Student: The target is a thiol:disulfide interchange protein from Ectothiorhodospiraceae: MALSRRRFNQTLLGGMAVALSPSVFANMVEGSDWRSIARPQRTLPDGQIGLTMFFSYGCPFCGQMHRAMGGWLASLPEDVVFQRVPVSFNRDAWAMLSRLYFALETTGDAERLSQEIYDAIGVRREPLFDEAQITAWVTARGVDATAFRQAFQASQTSSLVARSDRLQTRFEVRSVPTLVVDGRYAVVGQGATSYQELFDIADQLIIRARS

The starting minibinder is: MAKLMAKLTLEGMVEMAKKRGGELTPEELREEADYFFDMLIKSMAPDNAPFLKEFKEEAKEMVENGELPLTEKEKELVERLLEGIEKVEKEENQ

This is the structural model for those sequences.
């Protein structure tokens, strides 16, 4: 009997089948599951908790997390505000993708195109690392070309990219994707084997941030 | 995180090999392994040698424990990925 392989046969029990697992909530280990940020910074008004994903469109793992998190994001409490912060890791190509993110935020197209951008780069391996390629790509998908070029070239977008990279350094984010709660706690997930385990850690950190 | 990234990387390599009908020339195999290696390196800040070491250990353990059954071509992909990590580790120690 391969009882330890998968335990899903136990999911159809009557009555007390809904498992509240105290070990998930009680057994978080600082250092391996999560860490305190030495230089915390809140970015939201009192009464709101930031859930921040540090990412790059050039990172296929970020695309996988984004695909996995939709249902989890939809189930978050009303006081949790999801935010995204792009990083460049000193790569010109990734700095260009950070400009893409902020330009699409300005035109209002970032959320609807995000998974498609990840897939274009990470799955189809399309070259989206210069302004002309990026502009043609987003224009073909309904983004206003004039508004996009203005946003993409704006000094304000350069300032946002620089601020995002400074926040990454301040929070000591050394890999992407990384989830940060309330600008105070980073998910580490050293032993995690699924994105759901990272989301479970973030849920517990959200509770911690309220207290 | 290294464990999760190792699992996802190896599963991605298997899925790519299956999509190609399991037929890769030796050059295509090298190109695909190099692509997965490049993706891994780019997801990290520079000089993240402890993460790479942990990734390598987790990936080797998954193959050795049979957690991910691999064809011979898929084993070659994994071996080439691990060689790329070892080269980066060697260059960082120089």
């Amino acid at each position: 009997m391969a009882l330890s392989r998968r335990r899903f046969n136990q999911t159809l029990l009557g009555g007390m089948a809904v498992a509240l697992s105290p070990s998930v909530f009680a057994n978080m280990v600082e250092g391996s599951d999560w860490r305190s940020i030495a230089r915390p910074q809140r970015t939201l008004p009192d009464g709101q908790i930031g859930l921040t994903m540090f990412f790059s469109y050039g990172c296929p793992f970020c695309g996988q997390m984004h695909r996995a998190m939709g249902g989890w994001l939809a189930s978050l409490p009303e006081d949790v505000v999801f935010q995204r912060v792009p990083v460049s890791f000193n790569r010109d190509a990734w700095a260009m993708l950070s400009r893409l993110y902020f330009a699409l935020e300005t035109t209002g197209d970032a959320e609807r195109l995000s998974q498609e951008i990840y897939d274009a780069i990470g799955v189809r391996r399309e070259p989206l690392f210069d302004e002309a390629q990026i502009t043609a790509w987003v224009t073909a998908r309904g983004v206003d070309a004039t508004a996009f070029r203005q946003a993409f070239q704006a000094s304000q977008t350069s300032s946002l990219v620089a601020r995002s990279d400074r926040l990454q350094t301040r929070f000591e984010v050394r890999s992407v994707p990384t989830l940060v709660v309330d600008g105070r706690y980073a998910v580490v997930g050293q032993g995690a084997t699924s994105y759901q385990e990272l989301f479970d850690i973030a849920d517990q950190l959200i509770i911690r941030a309220r207290s | 995180m290294a464990k999760l990234m190792a699992k996802l990387t190896l599963e991605g390599m298997v899925e790519m090999a299956k999509k190609r009908g399991g037929e890769l020339t030796p050059e295509e195999l090298r190109e695909e392994a190099d692509y997965f290696f490049d993706m891994l390196i780019k997801s990290m800040a520079p000089d993240n040698a402890p993460f790479l070491k942990e990734f390598k250990e987790e990936a080797k353990e998954m193959v050795e424990n049979g957690e991910l059954p691999l064809t011979e071509k898929e084993k070659e992909l994994v071996e080439r990925l691990l060689e790329g990590i070892e080269k980066v580790e060697k260059e960082e120690n120089q």

Tutor: Every structure and binding outcome here is computed rather than measured.

Student: The first candidate makes the binder substitutions Met1Ile and Leu8Phe. Met1, in a loop, lies against the target's Pro177 and Leu198, and Leu8, in helix 1, against its Tyr195. Is binding tighter or looser?

Tutor: Looser, by prediction. Ile1 hydrogen-bonds through its backbone to the target's Val188 and Gly189 but loses methionine's packing. Phe8 trades the target's Tyr195 for Pro60, Phe61 and Gln64. Either lost hydrophobic contact could be responsible.

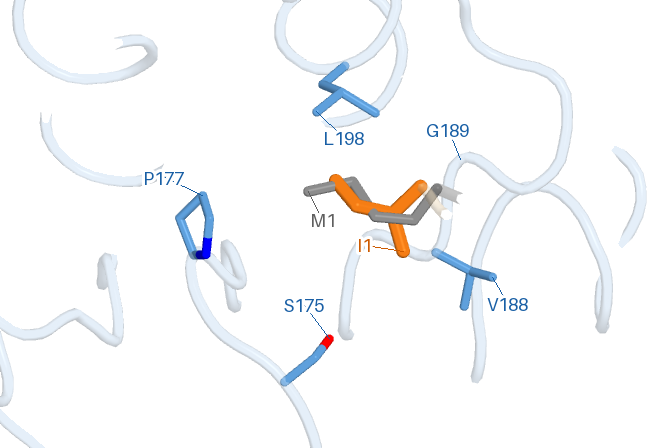
Met1Ile near the target's Pro177 and Leu198, with the old side chain gray, the new one orange and target residues blue. Only one of the repeated predictions is pictured each time, with dashes for its possible hydrogen bonds; the text goes by what most predictions agree on, which may be fewer bonds.

Student: Binder Leu4, in helix 1, nestles against the target's Thr193, Ser194, Tyr195 and Leu198. Does Met1Leu with Leu4Ala qualify as an improvement?

Tutor: It doesn't; predicted binding falls sharply. Leu1 retains only backbone bonds, and Ala4 reaches just the target's Ala192. Together they probably leave a hydrophobic patch uncovered.

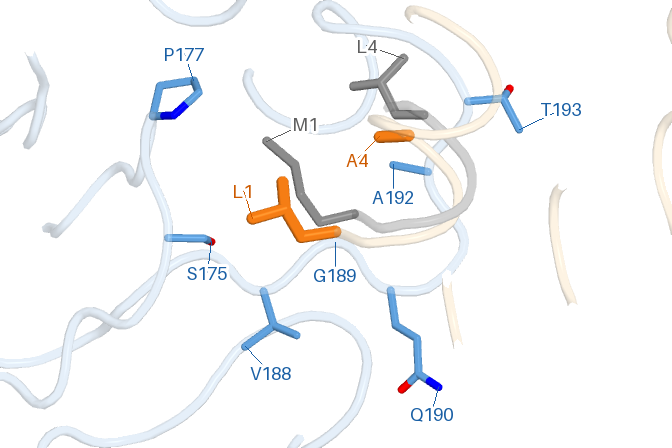
Met1Leu and Leu4Ala near the target's Pro177, Ala192 and Thr193.

Student: Binder Ser43, in helix 2, touches the target's Phe61 and shares a backbone hydrogen bond with its Val176. What does Ser43Lys do to complex formation?

Tutor: It is predicted to be strongly disfavored. Lys43 gives up both contacts and rests on the target's Arg91, and the binder sits differently. Serine's small size likely lets the backbones meet.

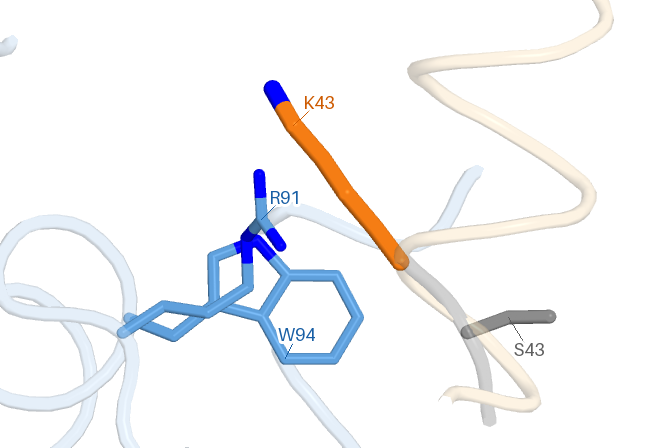
Ser43Lys near the target's Arg91 and Trp94, with the old binder overlaid on the new pose.

Student: Binder Met5, in helix 1, contacts the target's Phe61. Lys42, in helix 2, leans on the target's Trp94 and bonds through its backbone to Arg91. Are Met5Arg and Lys42Asp tolerated?

Tutor: Yes, with predicted affinity about unchanged, so the starting design remains the current lead. Arg5 adds hydrogen bonds to the target's Ser175 and Val176, and Asp42 a salt bridge to its Arg91. The cost of shedding water from charged groups may offset these.

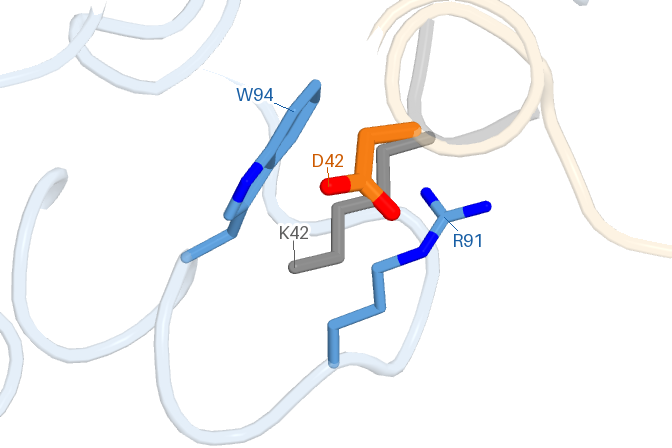
Lys42Asp beside the target's Arg91 and Trp94.

Student: Would Lys42Asn with Met16Ile be a gain or a loss? Binder Met16, in helix 1, has no lasting target contact.

Tutor: A predicted gain, and both are carried into the current lead. Ile16 also stays clear of the target. Asn42 keeps the target's Trp94 but drops the Arg91 bond, while binder Pro46 and Phe51 pick up the target's Phe89 and Ser175. Removing a positive charge near an arginine may help, though neither substitution is tested alone.

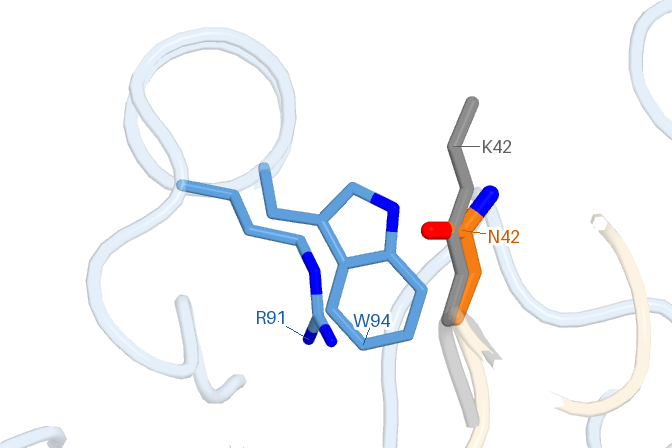
Lys42Asn beside the target's Arg91 and Trp94.

Student: Met1Pro replaces the methionine on the target's Pro177 and Leu198. Asn48Asp changes a loop residue bonded to the backbone of the target's Arg174. Tighter or looser than the current lead?

Tutor: Much looser in the model. Pro1 loses the target's Pro177 and the backbone bonds to Val188 and Gly189, plausibly because its ring restricts the backbone. Asp48 exchanges its backbone partner for a salt bridge with the target's Arg174, which fails to rescue the pair.

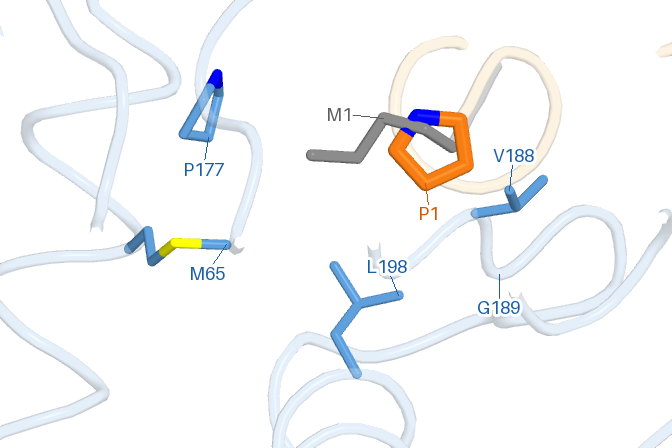
Met1Pro near the target's Pro177, Val188, Gly189 and Leu198.

Student: In the binder's loop, Ala45 and Pro46 both touch the target's Phe89, and Ala45 also packs and backbone-bonds with its Arg174. Does Ala45Val with Pro46Leu make the cut?

Tutor: No, computed binding goes down. Val45 preserves alanine's contacts, but Leu46 leaves the target's Phe89 and only grazes Arg174. Binder Met44 loses its bond to the target's Arg91. Added bulk or the loss of proline's rigidity may reshape the loop.

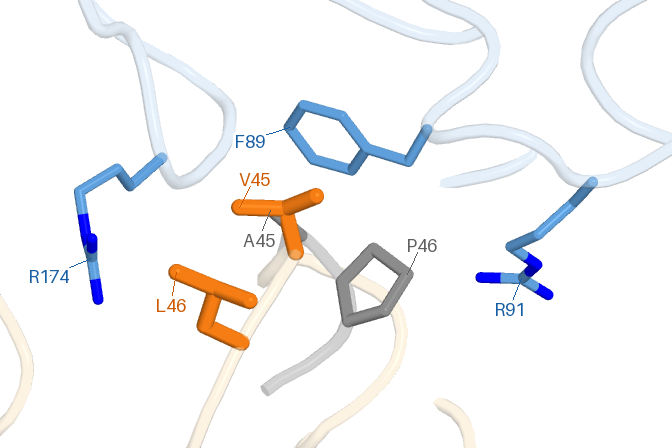
Ala45Val and Pro46Leu near the target's Phe89, Arg91 and Arg174.

Student: In helix 2, binder Leu40 just brushes the target's Phe61, and Asn42 rests on its Trp94. How do Leu40Phe and Asn42Gln affect the complex?

Tutor: They are expected to disfavor it. Gln42 still meets the target's Trp94, but Phe40 finds no stable partner, and binder Ala45 stops packing against the target's Phe89 and Arg174. The larger side chains may displace the adjoining loop.

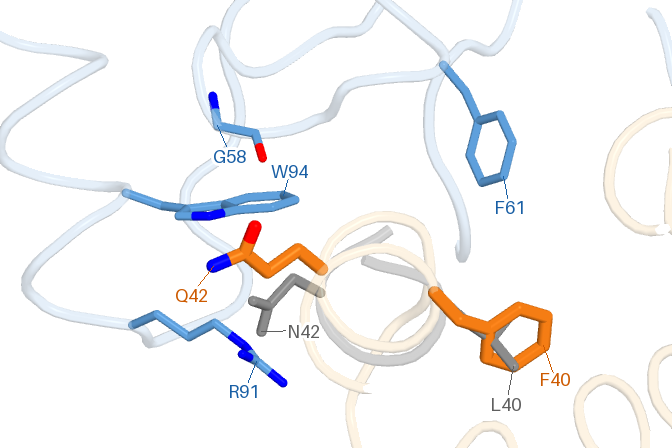
Leu40Phe and Asn42Gln near the target's Phe61, Arg91 and Trp94.

Student: Pro46Arg and Asn48Glu replace the binder's loop contacts with the target's Phe89 and Arg174 backbone. Is affinity preserved?

Tutor: No, a great deal of predicted affinity is lost. Glu48 forms a salt bridge with the target's Arg174, but Arg46 abandons Phe89 and approaches the target's Arg91, where like charges probably repel. As with Asp48, the salt bridge replaces asparagine's hydrogen bond.

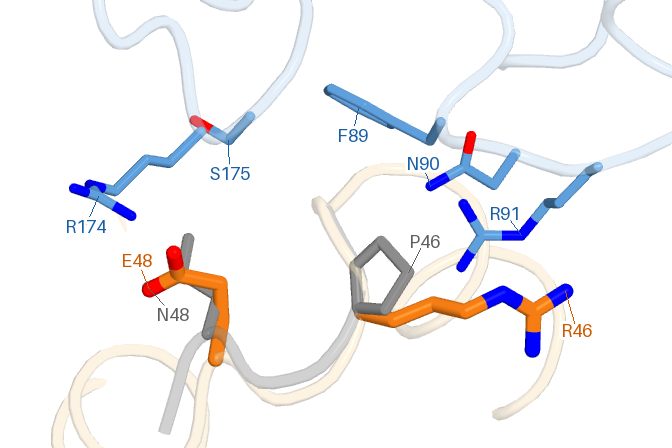
Pro46Arg and Asn48Glu near the target's Phe89, Arg91 and Arg174.

Student: In helix 1, binder Lys3 lies along the target's Gly191 and Thr193, while Lys7 touches Thr193 and bonds to its backbone. Are Lys3Val and Lys7Tyr a gain or a loss?

Tutor: A large predicted loss. Both new residues merely skim the target, and the hydrogen bond disappears. Long, flexible lysines seem better able to follow this loop of the target.

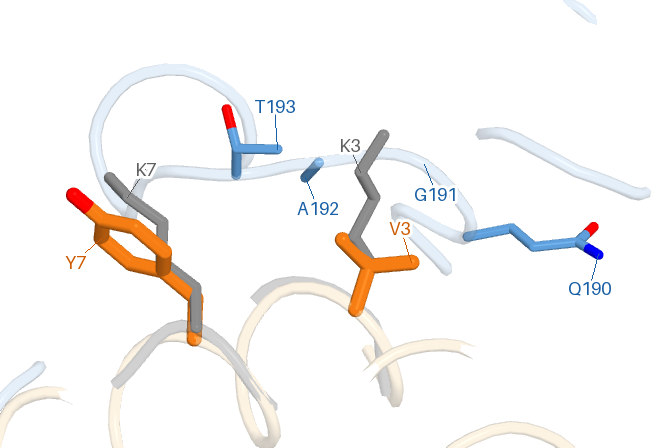
Lys3Val and Lys7Tyr near the target's Gly191 and Thr193.

Student: Binder Tyr35, in helix 2, bonds to the target's Gly122 backbone and lies against its Arg125. Loop residue Met44 touches the target's Ser175 and backbone-bonds to Arg91. Do Tyr35Trp and Met44Ile tighten or loosen binding?

Tutor: They are predicted to tighten it, and both join the current lead. Trp35 gives up the hydrogen bond and packs against the target's Gly122 and Arg125. Ile44 keeps only its backbone bond, while binder Asn42 gains a bond to the target's Arg91. The broader ring or a stiffer loop could explain the gain.

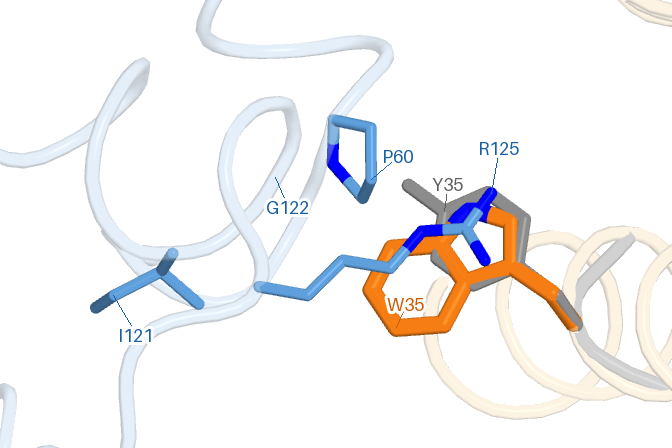
Tyr35Trp beside the target's Gly122 and Arg125.

Student: Binder Leu40 still makes only glancing contact with the target's Phe61. Does Leu40Val alone qualify as an improvement?

Tutor: It does; modelled binding rises, and this becomes the current lead. Val40 packs against the target's Phe61, although binder Met1 lets go of the target's Leu198. The shorter side chain probably lets helix 2 settle against the ring.

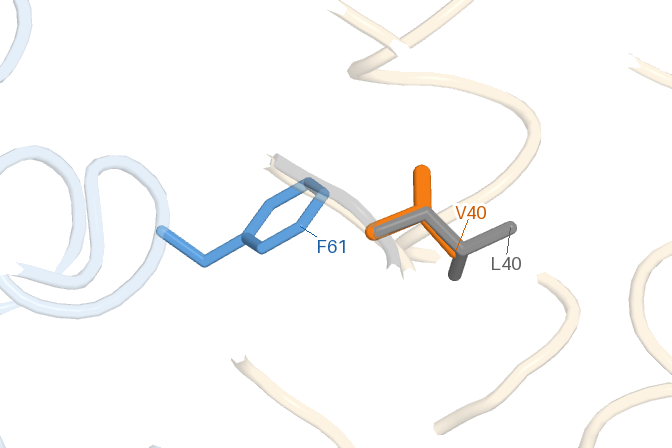
Leu40Val beside the target's Phe61.

Student: Binder Ser43 still meets the target's Phe61 and Val176. What is the forecast for Ser43Leu?

Tutor: Complex formation is predicted to suffer badly. Leu43 loses both partners and turns to the target's Arg91 and Trp94, and several helix 1 contacts go too. Since lysine and leucine each do this on their own, size looks like the problem more than charge.

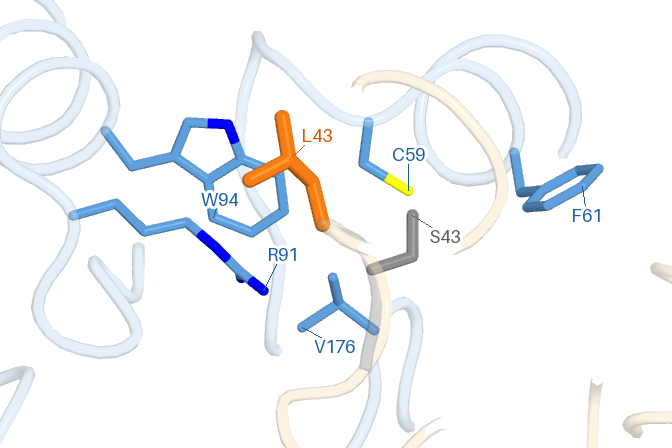
Ser43Leu among the target's Phe61, Arg91, Trp94 and Val176.

Student: Val40Phe replaces the valine on the target's Phe61, and Met62Tyr changes a helix 3 residue with no sustained target contact. Are they tolerated?

Tutor: No, computed affinity drops steeply. Phe40 hardly reaches the target's Phe61, and Tyr62 makes no regular contact. As in the earlier Phe40 candidate, the ring may be too bulky, though Tyr62 could also disturb the binder's fold.

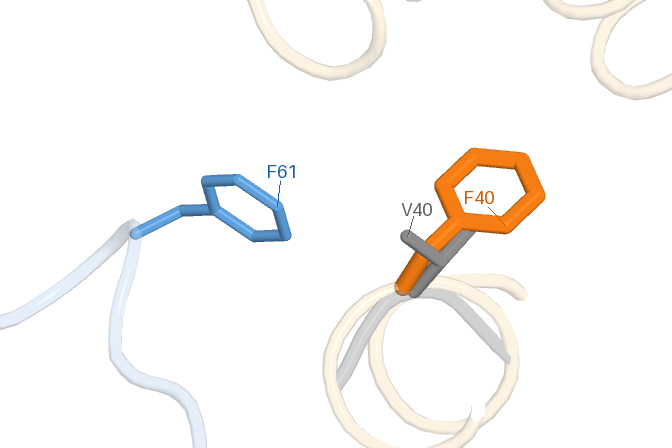
Val40Phe beside the target's Phe61.

Student: Binder Leu8 now contacts the target's Phe61 and Tyr195, and Ile41, in helix 2, backbone-bonds to its Arg91. Gain or loss for Leu8Ser with Ile41Leu?

Tutor: A predicted loss. Leu41 keeps the bond. Ser8 retains the target's Phe61 and hydrogen-bonds to Gln64, but leaves Tyr195, as Phe8 does. Leucine's fit between the aromatic rings probably counts for more than the polar contact.

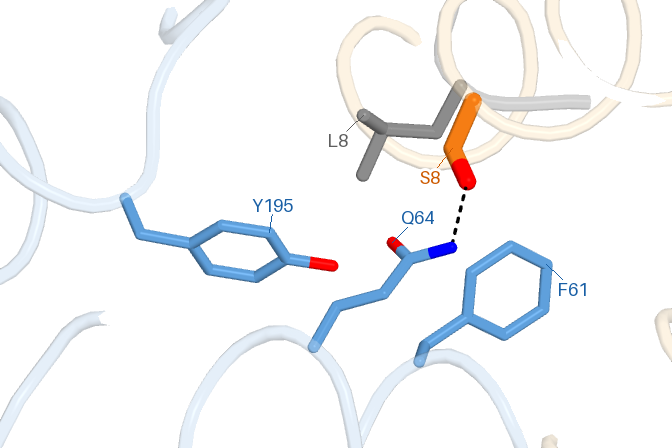
Leu8Ser among the target's Phe61, Gln64 and Tyr195.

Student: Binder Ile16 now grazes the target's Arg125, and Ile44 backbone-bonds to its Arg91. Is binding tighter or looser with Ile16Val and Ile44Leu?

Tutor: Looser, the model suggests. Val16 grazes the same residue, and Leu44 keeps its bond and adds the target's Ser175, while binder Asn48 stops packing on the target's Arg174. These small shifts don't clearly explain the result.

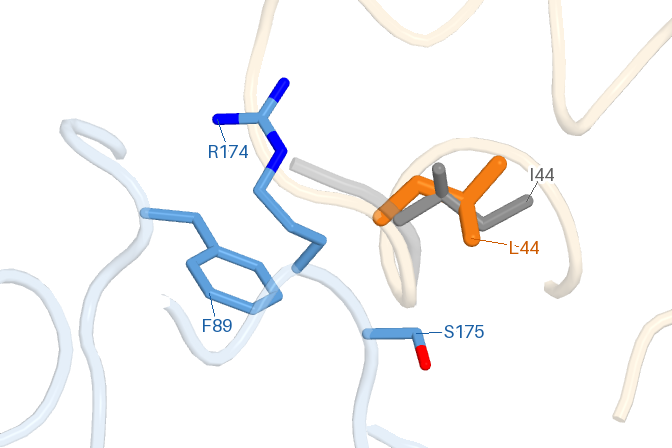
Ile44Leu near the target's Phe89, Arg174 and Ser175.

Student: Binder Met39, in helix 2, covers the target's Pro60 and Phe61, and Ala45 sits against its Phe89 and Arg174. Does Met39Leu with Ala45Leu earn a place?

Tutor: It doesn't; predicted binding falls a long way. Both leucines keep the same partners, so the contacts offer little explanation. Crowding at position 45 would fit this candidate and the Val45 one, but neither isolates it.

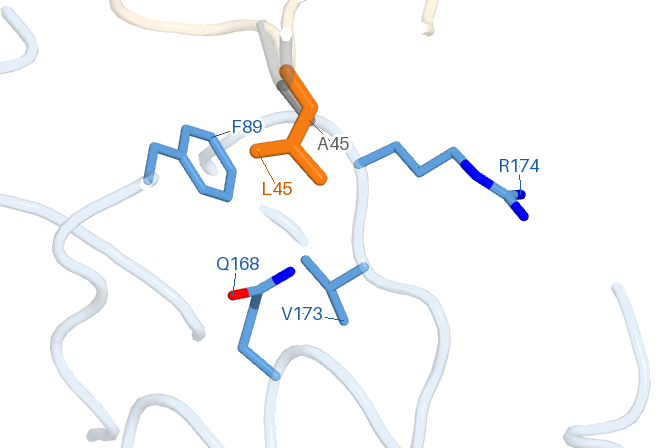
Ala45Leu near the target's Phe89 and Arg174.

Student: Which design is best overall?

Tutor: The current lead, carrying Met16Ile, Tyr35Trp, Leu40Val, Lys42Asn and Met44Ile. It is predicted to bind far better than the start, with a confidently modelled interface: MAKLMAKLTLEGMVEIAKKRGGELTPEELREEADWFFDMVINSIAPDNAPFLKEFKEEAKEMVENGELPLTEKEKELVERLLEGIEKVEKEENQ

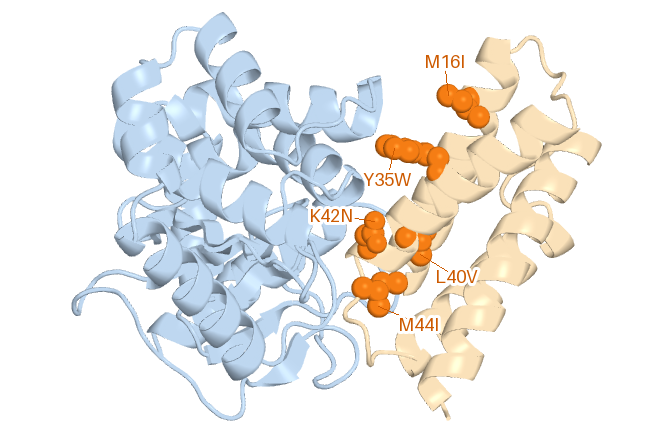
The final complex, with the target pale blue, the binder pale orange and side chains that differ from the start as orange spheres.

Student: What does this target want from a binder?

Tutor: The predictions favor hydrophobic cover for the target's Pro177, Tyr195 and Leu198, supplied by binder Met1, Leu4 and Leu8, with flexible Lys3 and Lys7 along the target's Thr193. On the target's Phe61, they favor compact Val40 alongside Met5 and Met39. Binder Trp35 and the salt bridge from Glu32 engage the target's Arg125, and neutral Asn42 meets its Arg91 and Trp94.

They also favor small residues where the backbones pair: binder Ser43 with the target's Val176, and Ala45 with its Arg174, in a loop that keeps Ile44, Pro46 and Asn48. They argue against bulk at binder positions 40, 43 and 45, positive charge near the target's Arg91, and trading existing packing or backbone bonds for new polar contacts. The evidence is firmest at positions 40 and 43, where substitutions appear alone.